Minibinder design against an antitermination protein

The target was an antitermination protein, possibly a single domain of it.

Target sequence: MKRDIKQVLVAWANVRRSMRTGLEYPYKSPSMLNNNNGFDSRPLLSEDEAEIVDKAILCLSKIDTISYSILKSIYINQQSCRQLAKNIHKSKDFVCDKLKMAEIYVFAKIHDVISDVIL

Starting binder sequence: MAEEELRRMKKVMRKVKQKLKKIFKERYKKSGDDEDYEENRRIAKRIIDDFKKKIKKIKKEEK

Folding the sequences together gives this model.
């Protein structure tokens, strides 16, 4: 299934926020049967794919630290463009345009390495 | 095989160019000459140059 760049960045952000600490319960909890199984509703991003995205974002940080910071704030910290714009004293349009630039940059870096990613 | 990869790469680059043009059209309409415009121009050039480099590499490997 094709994934757009925003879905990829959401999945990447989930990995970065979680820190990968002992979330695998040692047992299959009965309460998981009440879910529609979380893995079915989440964008799938392998550990290898997440690392590729990490490297692309690192490259972005070297060419434009503002776009990098905005990308992290939106996806890792889950701020809206409007809220972030207020926090950094910029227009919403400035933040949204920088975010779009960051997303396109990351897409361009990964599209031929990670399968089925679209813009 | 190289022909298909080249076609796919050019198609993706065209879509990327289209998205970039949309951003610059909107920014030019608002401010035109602010420093963010120039920095975004630089980033866009880097993106396109990376595509061109990949295309050249594919053509070189075909030989």

All structures here were computed, and every stated effect on binding came from a calculated interface score rather than an experiment.

Round 1 changed isoleucine 43 to valine and isoleucine 47 to threonine, both in the binder's second helix. Ile43 had packed against the target's Ile63, Asp64 and Met101, and Ile47 against its Ile104 and Tyr105. Predicted affinity fell sharply. No reliable pose emerged, perhaps because shrinking both side chains and making one polar left a largely hydrophobic patch poorly covered.

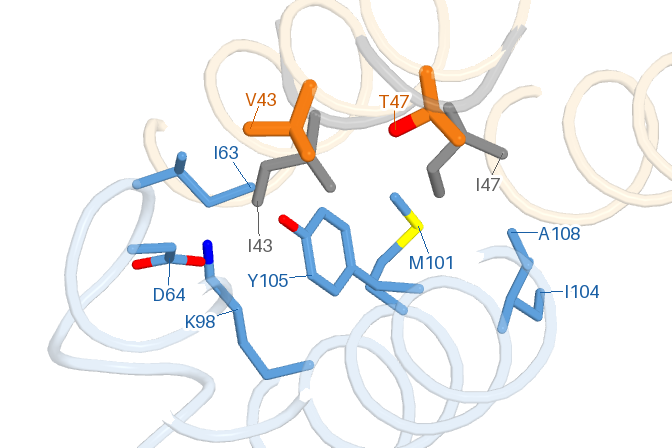
Isoleucine 43 to valine and isoleucine 47 to threonine, overlaid on the earlier pose near target Ile63, Met101 and Tyr105, with old side chains gray, new ones orange and target residues blue. Each close-up shows one of several predicted models, with close polar atoms joined by dashes; the text counts only contacts that most of the models share.

Round 2, again from the starting design, made isoleucine 47 to leucine and lysine 54 to leucine. Besides Ile47's packing on target Ile104 and Tyr105, these positions had supplied a salt bridge from Lys54 to target Asp112. The variant was a far poorer predicted binder. The pose shifted: Leu47 lay against the target's Ile63, Met101 and Tyr105, Leu54 had no stable partner, and binder Val16 and Phe51 left target Phe107 and His111, respectively. Altered branching at 47, the lost charge at 54, or both could have been responsible.

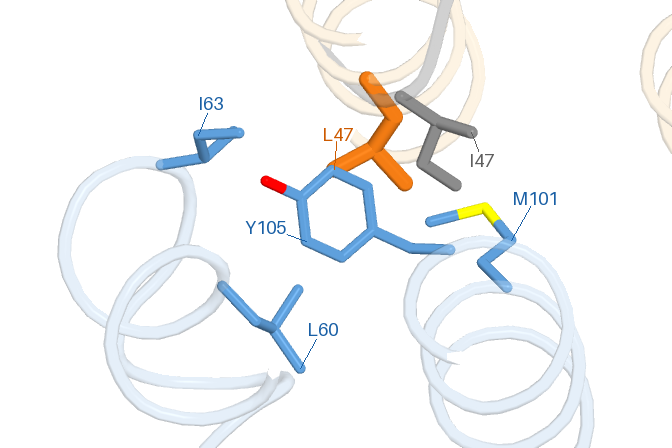
Isoleucine 47 to leucine near target Ile63, Met101 and Tyr105, with the old binder overlaid on the new pose.

Round 3 combined isoleucine 43 to lysine with aspartate 50 to tyrosine. Ile43 had rested on the target patch around Met101, and Asp50 had formed a salt bridge with target Lys109. By the score, this design was far inferior. It could not be placed with confidence, plausibly because a charge had entered a hydrophobic contact while an ion pair was removed.

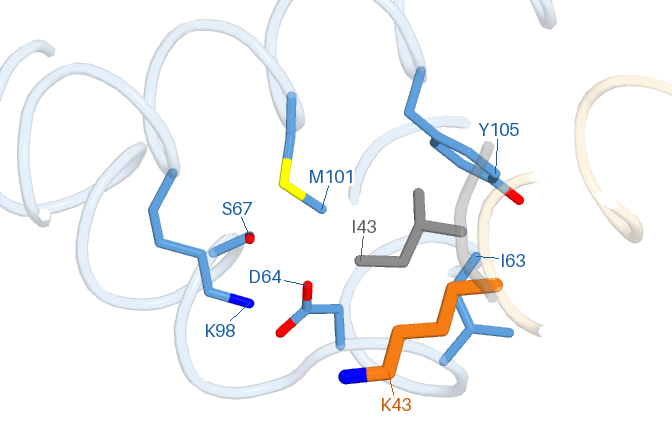
Isoleucine 43 to lysine beside target Ile63, Asp64, Lys98 and Met101.

Round 4 tested lysine 11 to arginine in the first helix and glutamate 62 to methionine at the end of the second. Neither old residue had touched the target consistently. Predicted affinity rose, and the variant became the running best. The new residues made no lasting target contact either, so the contacts did not explain the gain.

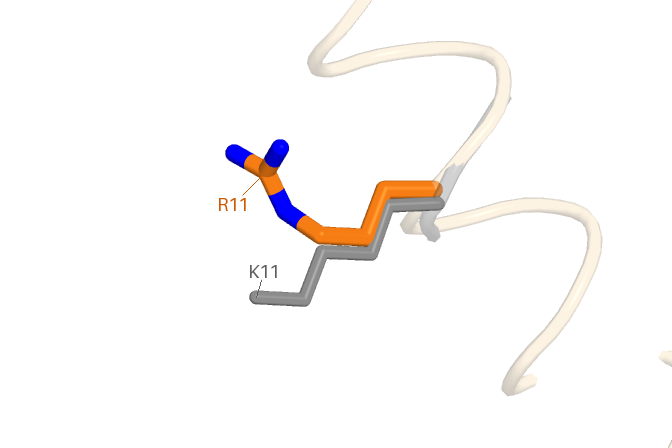
Lysine 11 to arginine, with no target residue near enough to draw.

Round 5 introduced asparagine 40 to threonine and arginine 46 to glutamine in the second helix. Asn40 had hydrogen bonded to target Lys98 and packed on Met101, while Arg46 had leaned on target Ile63. Predicted affinity was essentially unchanged, and neither mutation was kept. Thr40 preserved both interactions, suggesting that another small polar residue could do the job, whereas Gln46 only grazed Ile63. The binder's Asp50 also lost its salt bridge to target Lys109, with no net penalty.

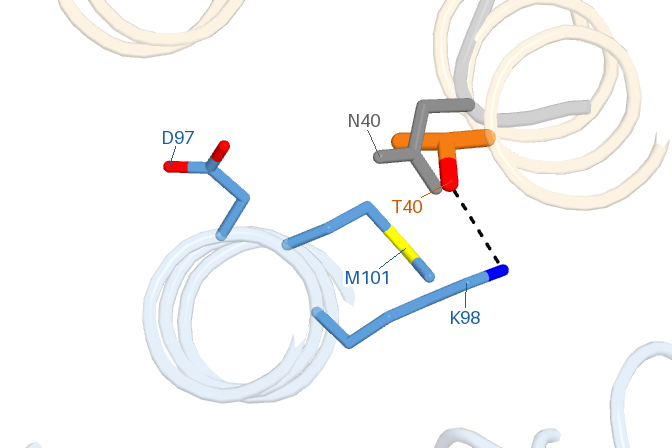
Asparagine 40 to threonine near target Asp97, Lys98 and Met101.

Round 6 made lysine 30 to isoleucine and lysine 54 to methionine. The lysines had formed salt bridges with target Asp93 and Asp112, respectively, and Lys54 had also hydrogen bonded to the backbone of target Ala108. The result was a poorer predicted binder than the running best. Ile30 found no regular partner and Met54 merely brushed target Lys109. Uncharged side chains could not pair with the aspartates, which probably accounted for the decline.

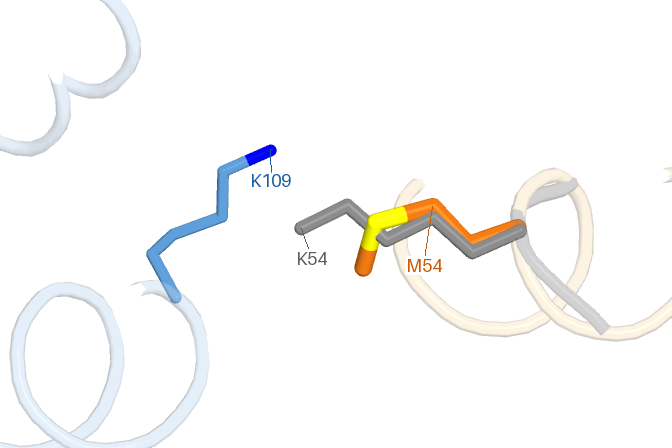
Lysine 54 to methionine near target Lys109, with the old binder overlaid on the new pose.

Round 7 tried isoleucine 43 to tryptophan and isoleucine 47 to phenylalanine. In the running best, Ile43 had touched target Asp64 and Met101, and Ile47 target Ile104 and Tyr105. Predicted affinity fell steeply. Both rings found partners on the target: Trp43 added a hydrogen bond to Asp64 and packing on Tyr105, and Phe47 reached Ala108. However, binder Met9 came away from target His111 and Asp112, and Val16 from Phe107. The extra bulk may have disturbed the seating of the first helix.

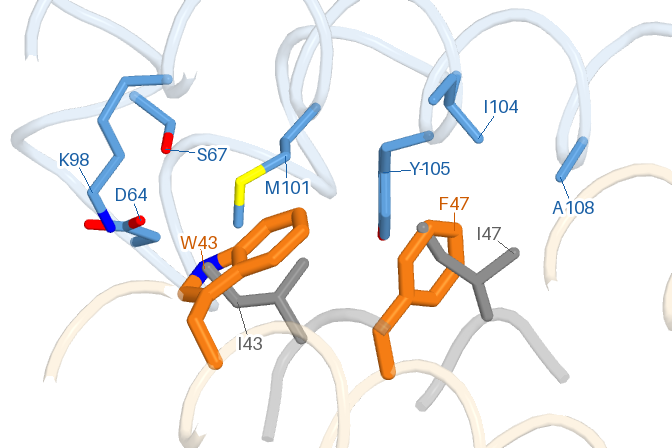
Isoleucine 43 to tryptophan and isoleucine 47 to phenylalanine among target Asp64, Met101, Ile104, Tyr105 and Ala108.

Round 8 paired valine 16 to alanine with glutamate 39 to lysine. Val16, in the first helix, had packed on target Phe107, and Glu39, in the second, had sat near the like-charged target Asp64. The variant was inferior by the score. Lys39 formed a salt bridge with Asp64, but Ala16 lost Phe107 and only skimmed target Ile104 and Leu119. The missing hydrophobic contact may have outweighed the new ion pair.

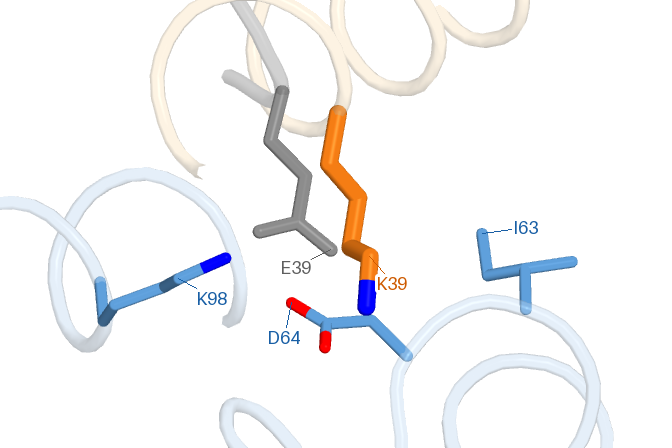
Glutamate 39 to lysine near target Ile63, Asp64 and Lys98.

Round 9 changed arginine 8 to glutamine and aspartate 36 to glutamate. Arg8 had lightly touched target His111 and Asp112, and Asp36, in the loop between the helices, had packed on target Phe94. This was a much poorer predicted binder. Gln8 had no stable contact and Glu36 scarcely reached Phe94. Binder Leu20 also lost its packing on target Met101, as did Ile47 on Ile104, so the harm may have come from a wider loosening of the hydrophobic center.

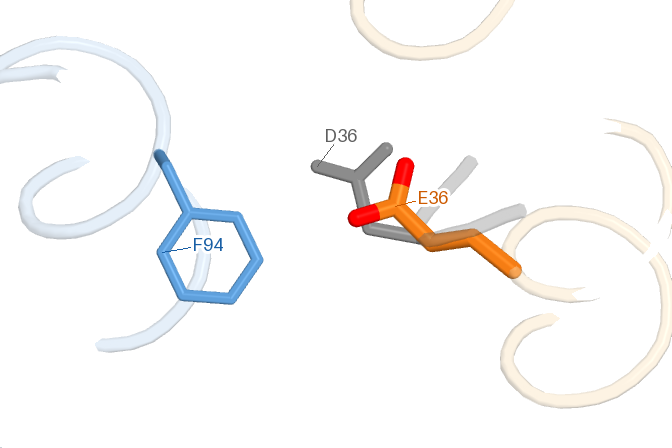
Aspartate 36 to glutamate beside target Phe94.

Round 10 brought together isoleucine 23 to valine and asparagine 40 to tryptophan. Ile23, in the first helix, had rested on target Lys100, and Asn40 had bonded to target Lys98 and touched Met101. Predicted affinity fell. Val23 kept Lys100 and added Met101, while Trp40 spread over target Phe94, Asp97, Lys98 and Met101 without the hydrogen bond. Binder Ile47 lost target Ile104, and Glu26 came near the like-charged target Asp97. The large ring may have crowded a site better suited to a small polar group.

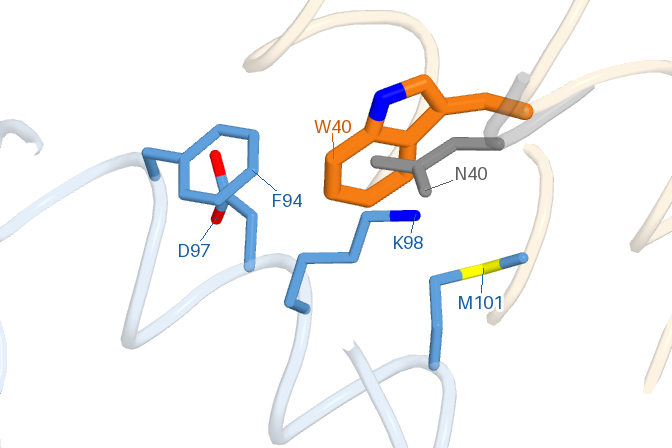
Asparagine 40 to tryptophan against target Phe94, Asp97, Lys98 and Met101.

Round 11 made isoleucine 43 to glutamate and isoleucine 47 to tyrosine, replacing the residues that had covered target Asp64, Met101, Ile104 and Tyr105. The design was greatly inferior by the score. No dependable pose was found. An acid beside Asp64 and a large ring in the neighboring space were both plausible causes.

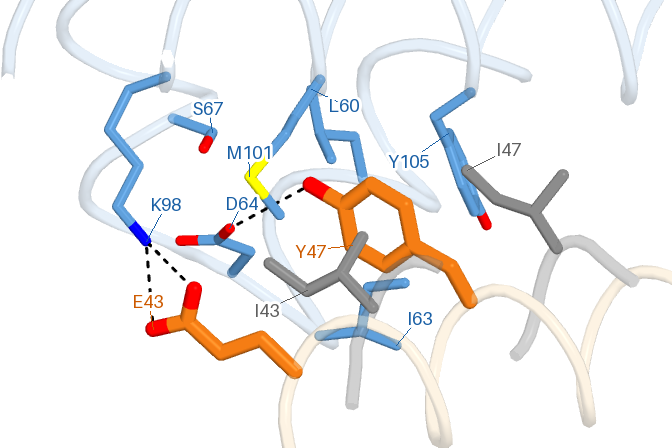
Isoleucine 43 to glutamate and isoleucine 47 to tyrosine near target Ile63, Asp64, Met101 and Tyr105.

Round 12 altered the first helix with methionine 9 to leucine and leucine 20 to lysine. Met9 had lain against target His111 and Asp112, and Leu20 against target Met101 and Ile104. Predicted affinity fell a long way. Leu9 kept only a faint contact with His111, and Lys20 one with Ile104. Putting a charge against that nonpolar surface was the likelier cause, although the mutations were not tested separately.

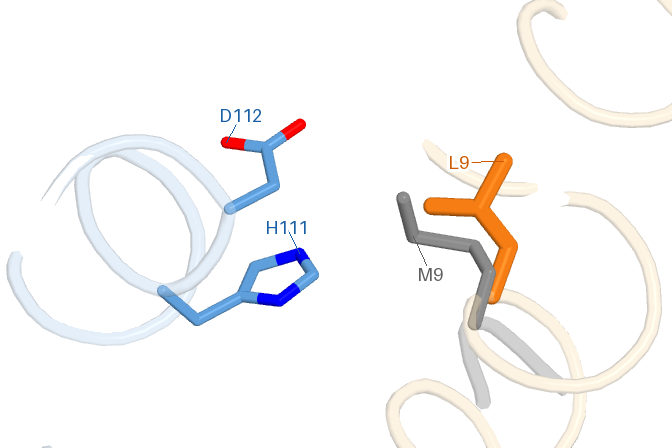
Methionine 9 to leucine near target His111 and Asp112.

Round 13 combined glutamate 26 to aspartate with isoleucine 43 to glutamate. Glu26 had formed a salt bridge with target Lys100, and Ile43 had packed on target Asp64 and Met101. The variant was a far poorer predicted binder. The shorter Asp26 lost its partner, while Glu43 stayed on the same patch with its negative charge close to Asp64. Binder Ile47 also slipped off target Ile104. Charge repulsion and the broken ion pair probably both contributed.

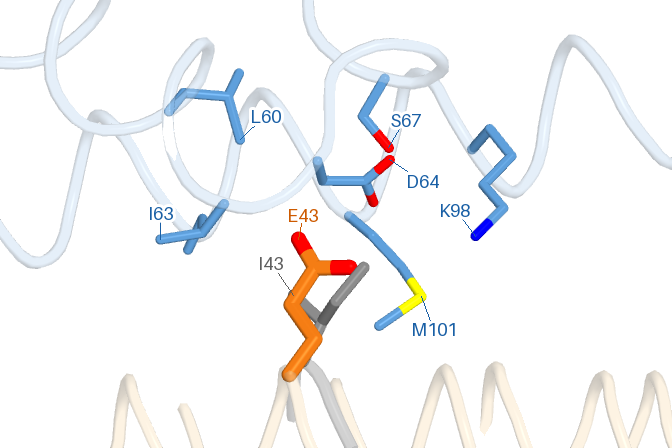
Isoleucine 43 to glutamate among target Ile63, Asp64, Lys98 and Met101.

Round 14 tested glutamate 39 to asparagine and asparagine 40 to aspartate. Glu39 had been close to the target's acidic Asp64, and Asn40 had contacted target Lys98 and Met101. The design was about level by the score, and the running best stayed. Asn39 only grazed Asp64 and Lys98. Asp40 kept Met101 and formed a salt bridge with Lys98, but now itself carried a negative charge near Asp64. Binder Arg27 lost its bridge to target Asp97, so gains and losses may have cancelled.

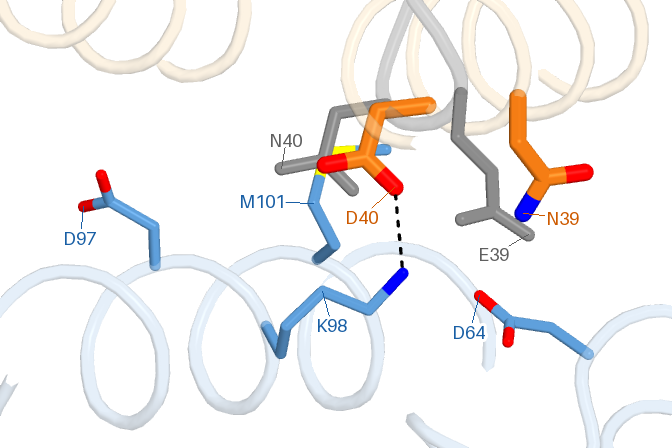
Glutamate 39 to asparagine and asparagine 40 to aspartate near target Asp64, Lys98 and Met101.

Round 15 made lysine 19 to arginine and isoleucine 43 to glutamate. Lys19, in the first helix, had packed on target Leu119, and Ile43 on target Asp64 and Met101. Predicted affinity fell drastically, and the binder had no trustworthy pose. Glu43 had now accompanied a large loss with three different partner mutations, which made it the main suspect.

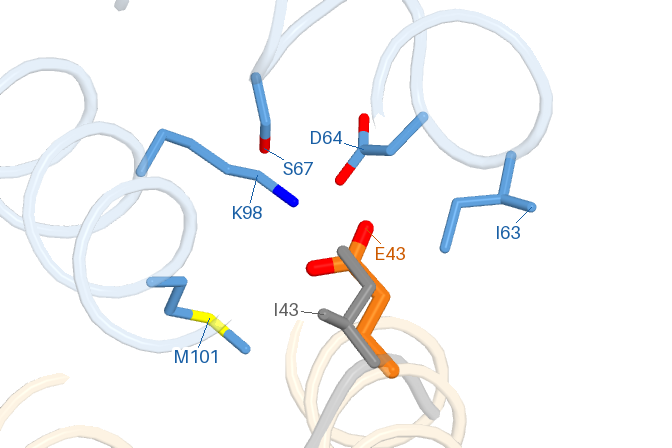
Isoleucine 43 to glutamate near target Asp64, Ser67 and Met101.

Round 16 introduced glutamate 3 to arginine and aspartate 36 to glycine. Glu3, near the binder's N terminus, had made no consistent target contact, and Asp36 had rested on target Phe94. The variant was superior by the score and became the running best, retaining Arg11 and Met62. Arg3 also lacked a stable partner and Gly36 only brushed target Phe94 and Lys98, but binder Ile43 regained packing on target Ile63. A more flexible loop may have let the second helix settle, though a contribution from Arg3 could not be excluded.

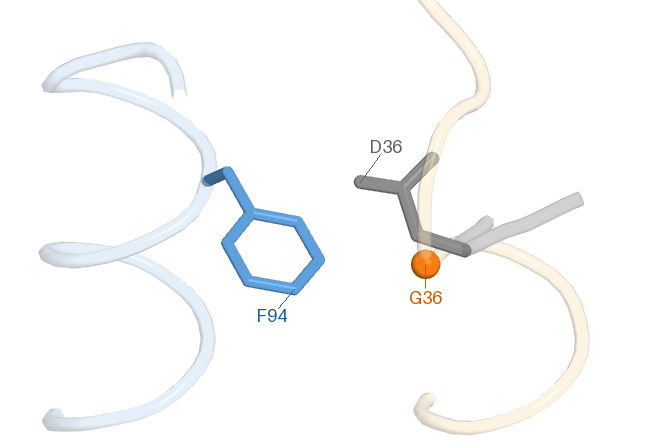
Aspartate 36 to glycine beside target Phe94.

Round 17 changed glutamate 39 to glycine and arginine 46 to histidine. In the new running best, Glu39 had made only slight contact with target Lys98, and Arg46 had packed on target Ile63. Predicted affinity held roughly steady, and the mutations were not adopted. His46 kept Ile63, and Gly39 lightly touched target Asp64 and Lys98. New hydrogen bonds, from the backbone of binder Gly36 to Lys98 and from binder Arg42 to the backbone of Ile63, may have offset binder Glu35's loss of target Lys90 and Phe94.

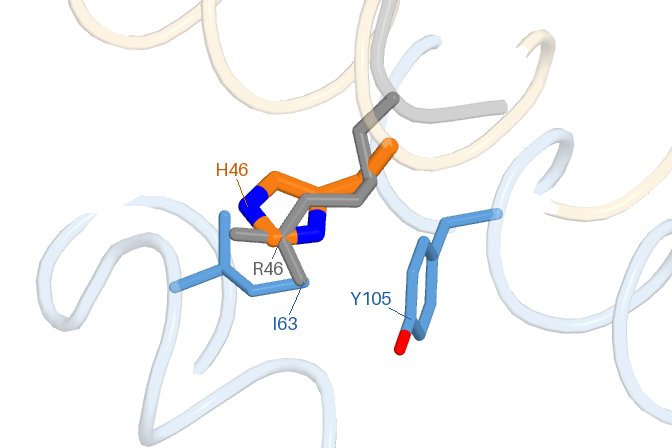
Arginine 46 to histidine near target Ile63 and Tyr105.

Round 18 paired glutamate 35 to aspartate with isoleucine 43 to valine. Glu35, in the loop, had formed a salt bridge with target Lys90 and packed on it and Phe94, while Ile43 had touched target Ile63, Asp64 and Met101. The variant was a comparable predicted binder, and the running best stood. Asp35 kept the salt bridge and Phe94, and Val43 kept all of Ile43's partners. This tolerance of valine suggested that Thr47 had been the larger problem in round 1.

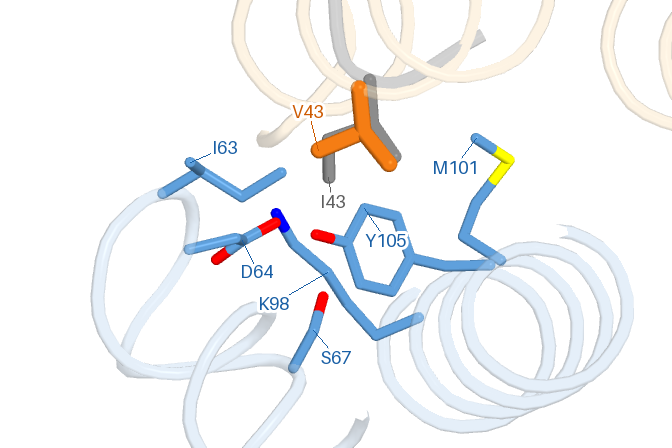
Isoleucine 43 to valine among target Ile63, Asp64 and Met101.

The best design overall came from round 16 and was a better predicted binder than the start, with a confidently modelled interface. It carried glutamate 3 to arginine, lysine 11 to arginine, aspartate 36 to glycine and glutamate 62 to methionine.

Final binder sequence: MAREELRRMKRVMRKVKQKLKKIFKERYKKSGDDEGYEENRRIAKRIIDDFKKKIKKIKKEMK

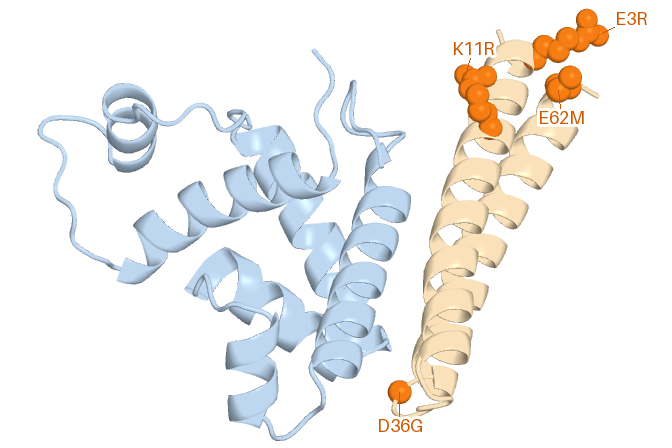
The whole final complex, with the target pale blue, the binder pale orange and side chains that differ from the start as orange spheres.

Overall, the predictions favored closely fitting aliphatic side chains over the target's Ile63, Met101, Ile104, Tyr105 and Phe107, though mutations always came in pairs and individual roles remained inferences. Binder position 43 suited isoleucine or valine, and every replacement of Ile47 accompanied a large predicted loss. Leu20 and Val16 appeared worth keeping, with Met9, Val12 and Phe51 extending the packing to target His111.

Around this center, the predictions favored a small polar residue at binder position 40 facing target Lys98, an acid at 35 facing Lys90, and lysines at 30 and 54 facing Asp93 and Asp112. Both improvements left the central packing residues alone, and one put glycine at loop position 36. Positions 39 and 46 seemed tolerant. The predictions argued against charges at 20 or 43, large rings at 40, 43 or 47, and hydrophobic replacements for Lys30 and Lys54.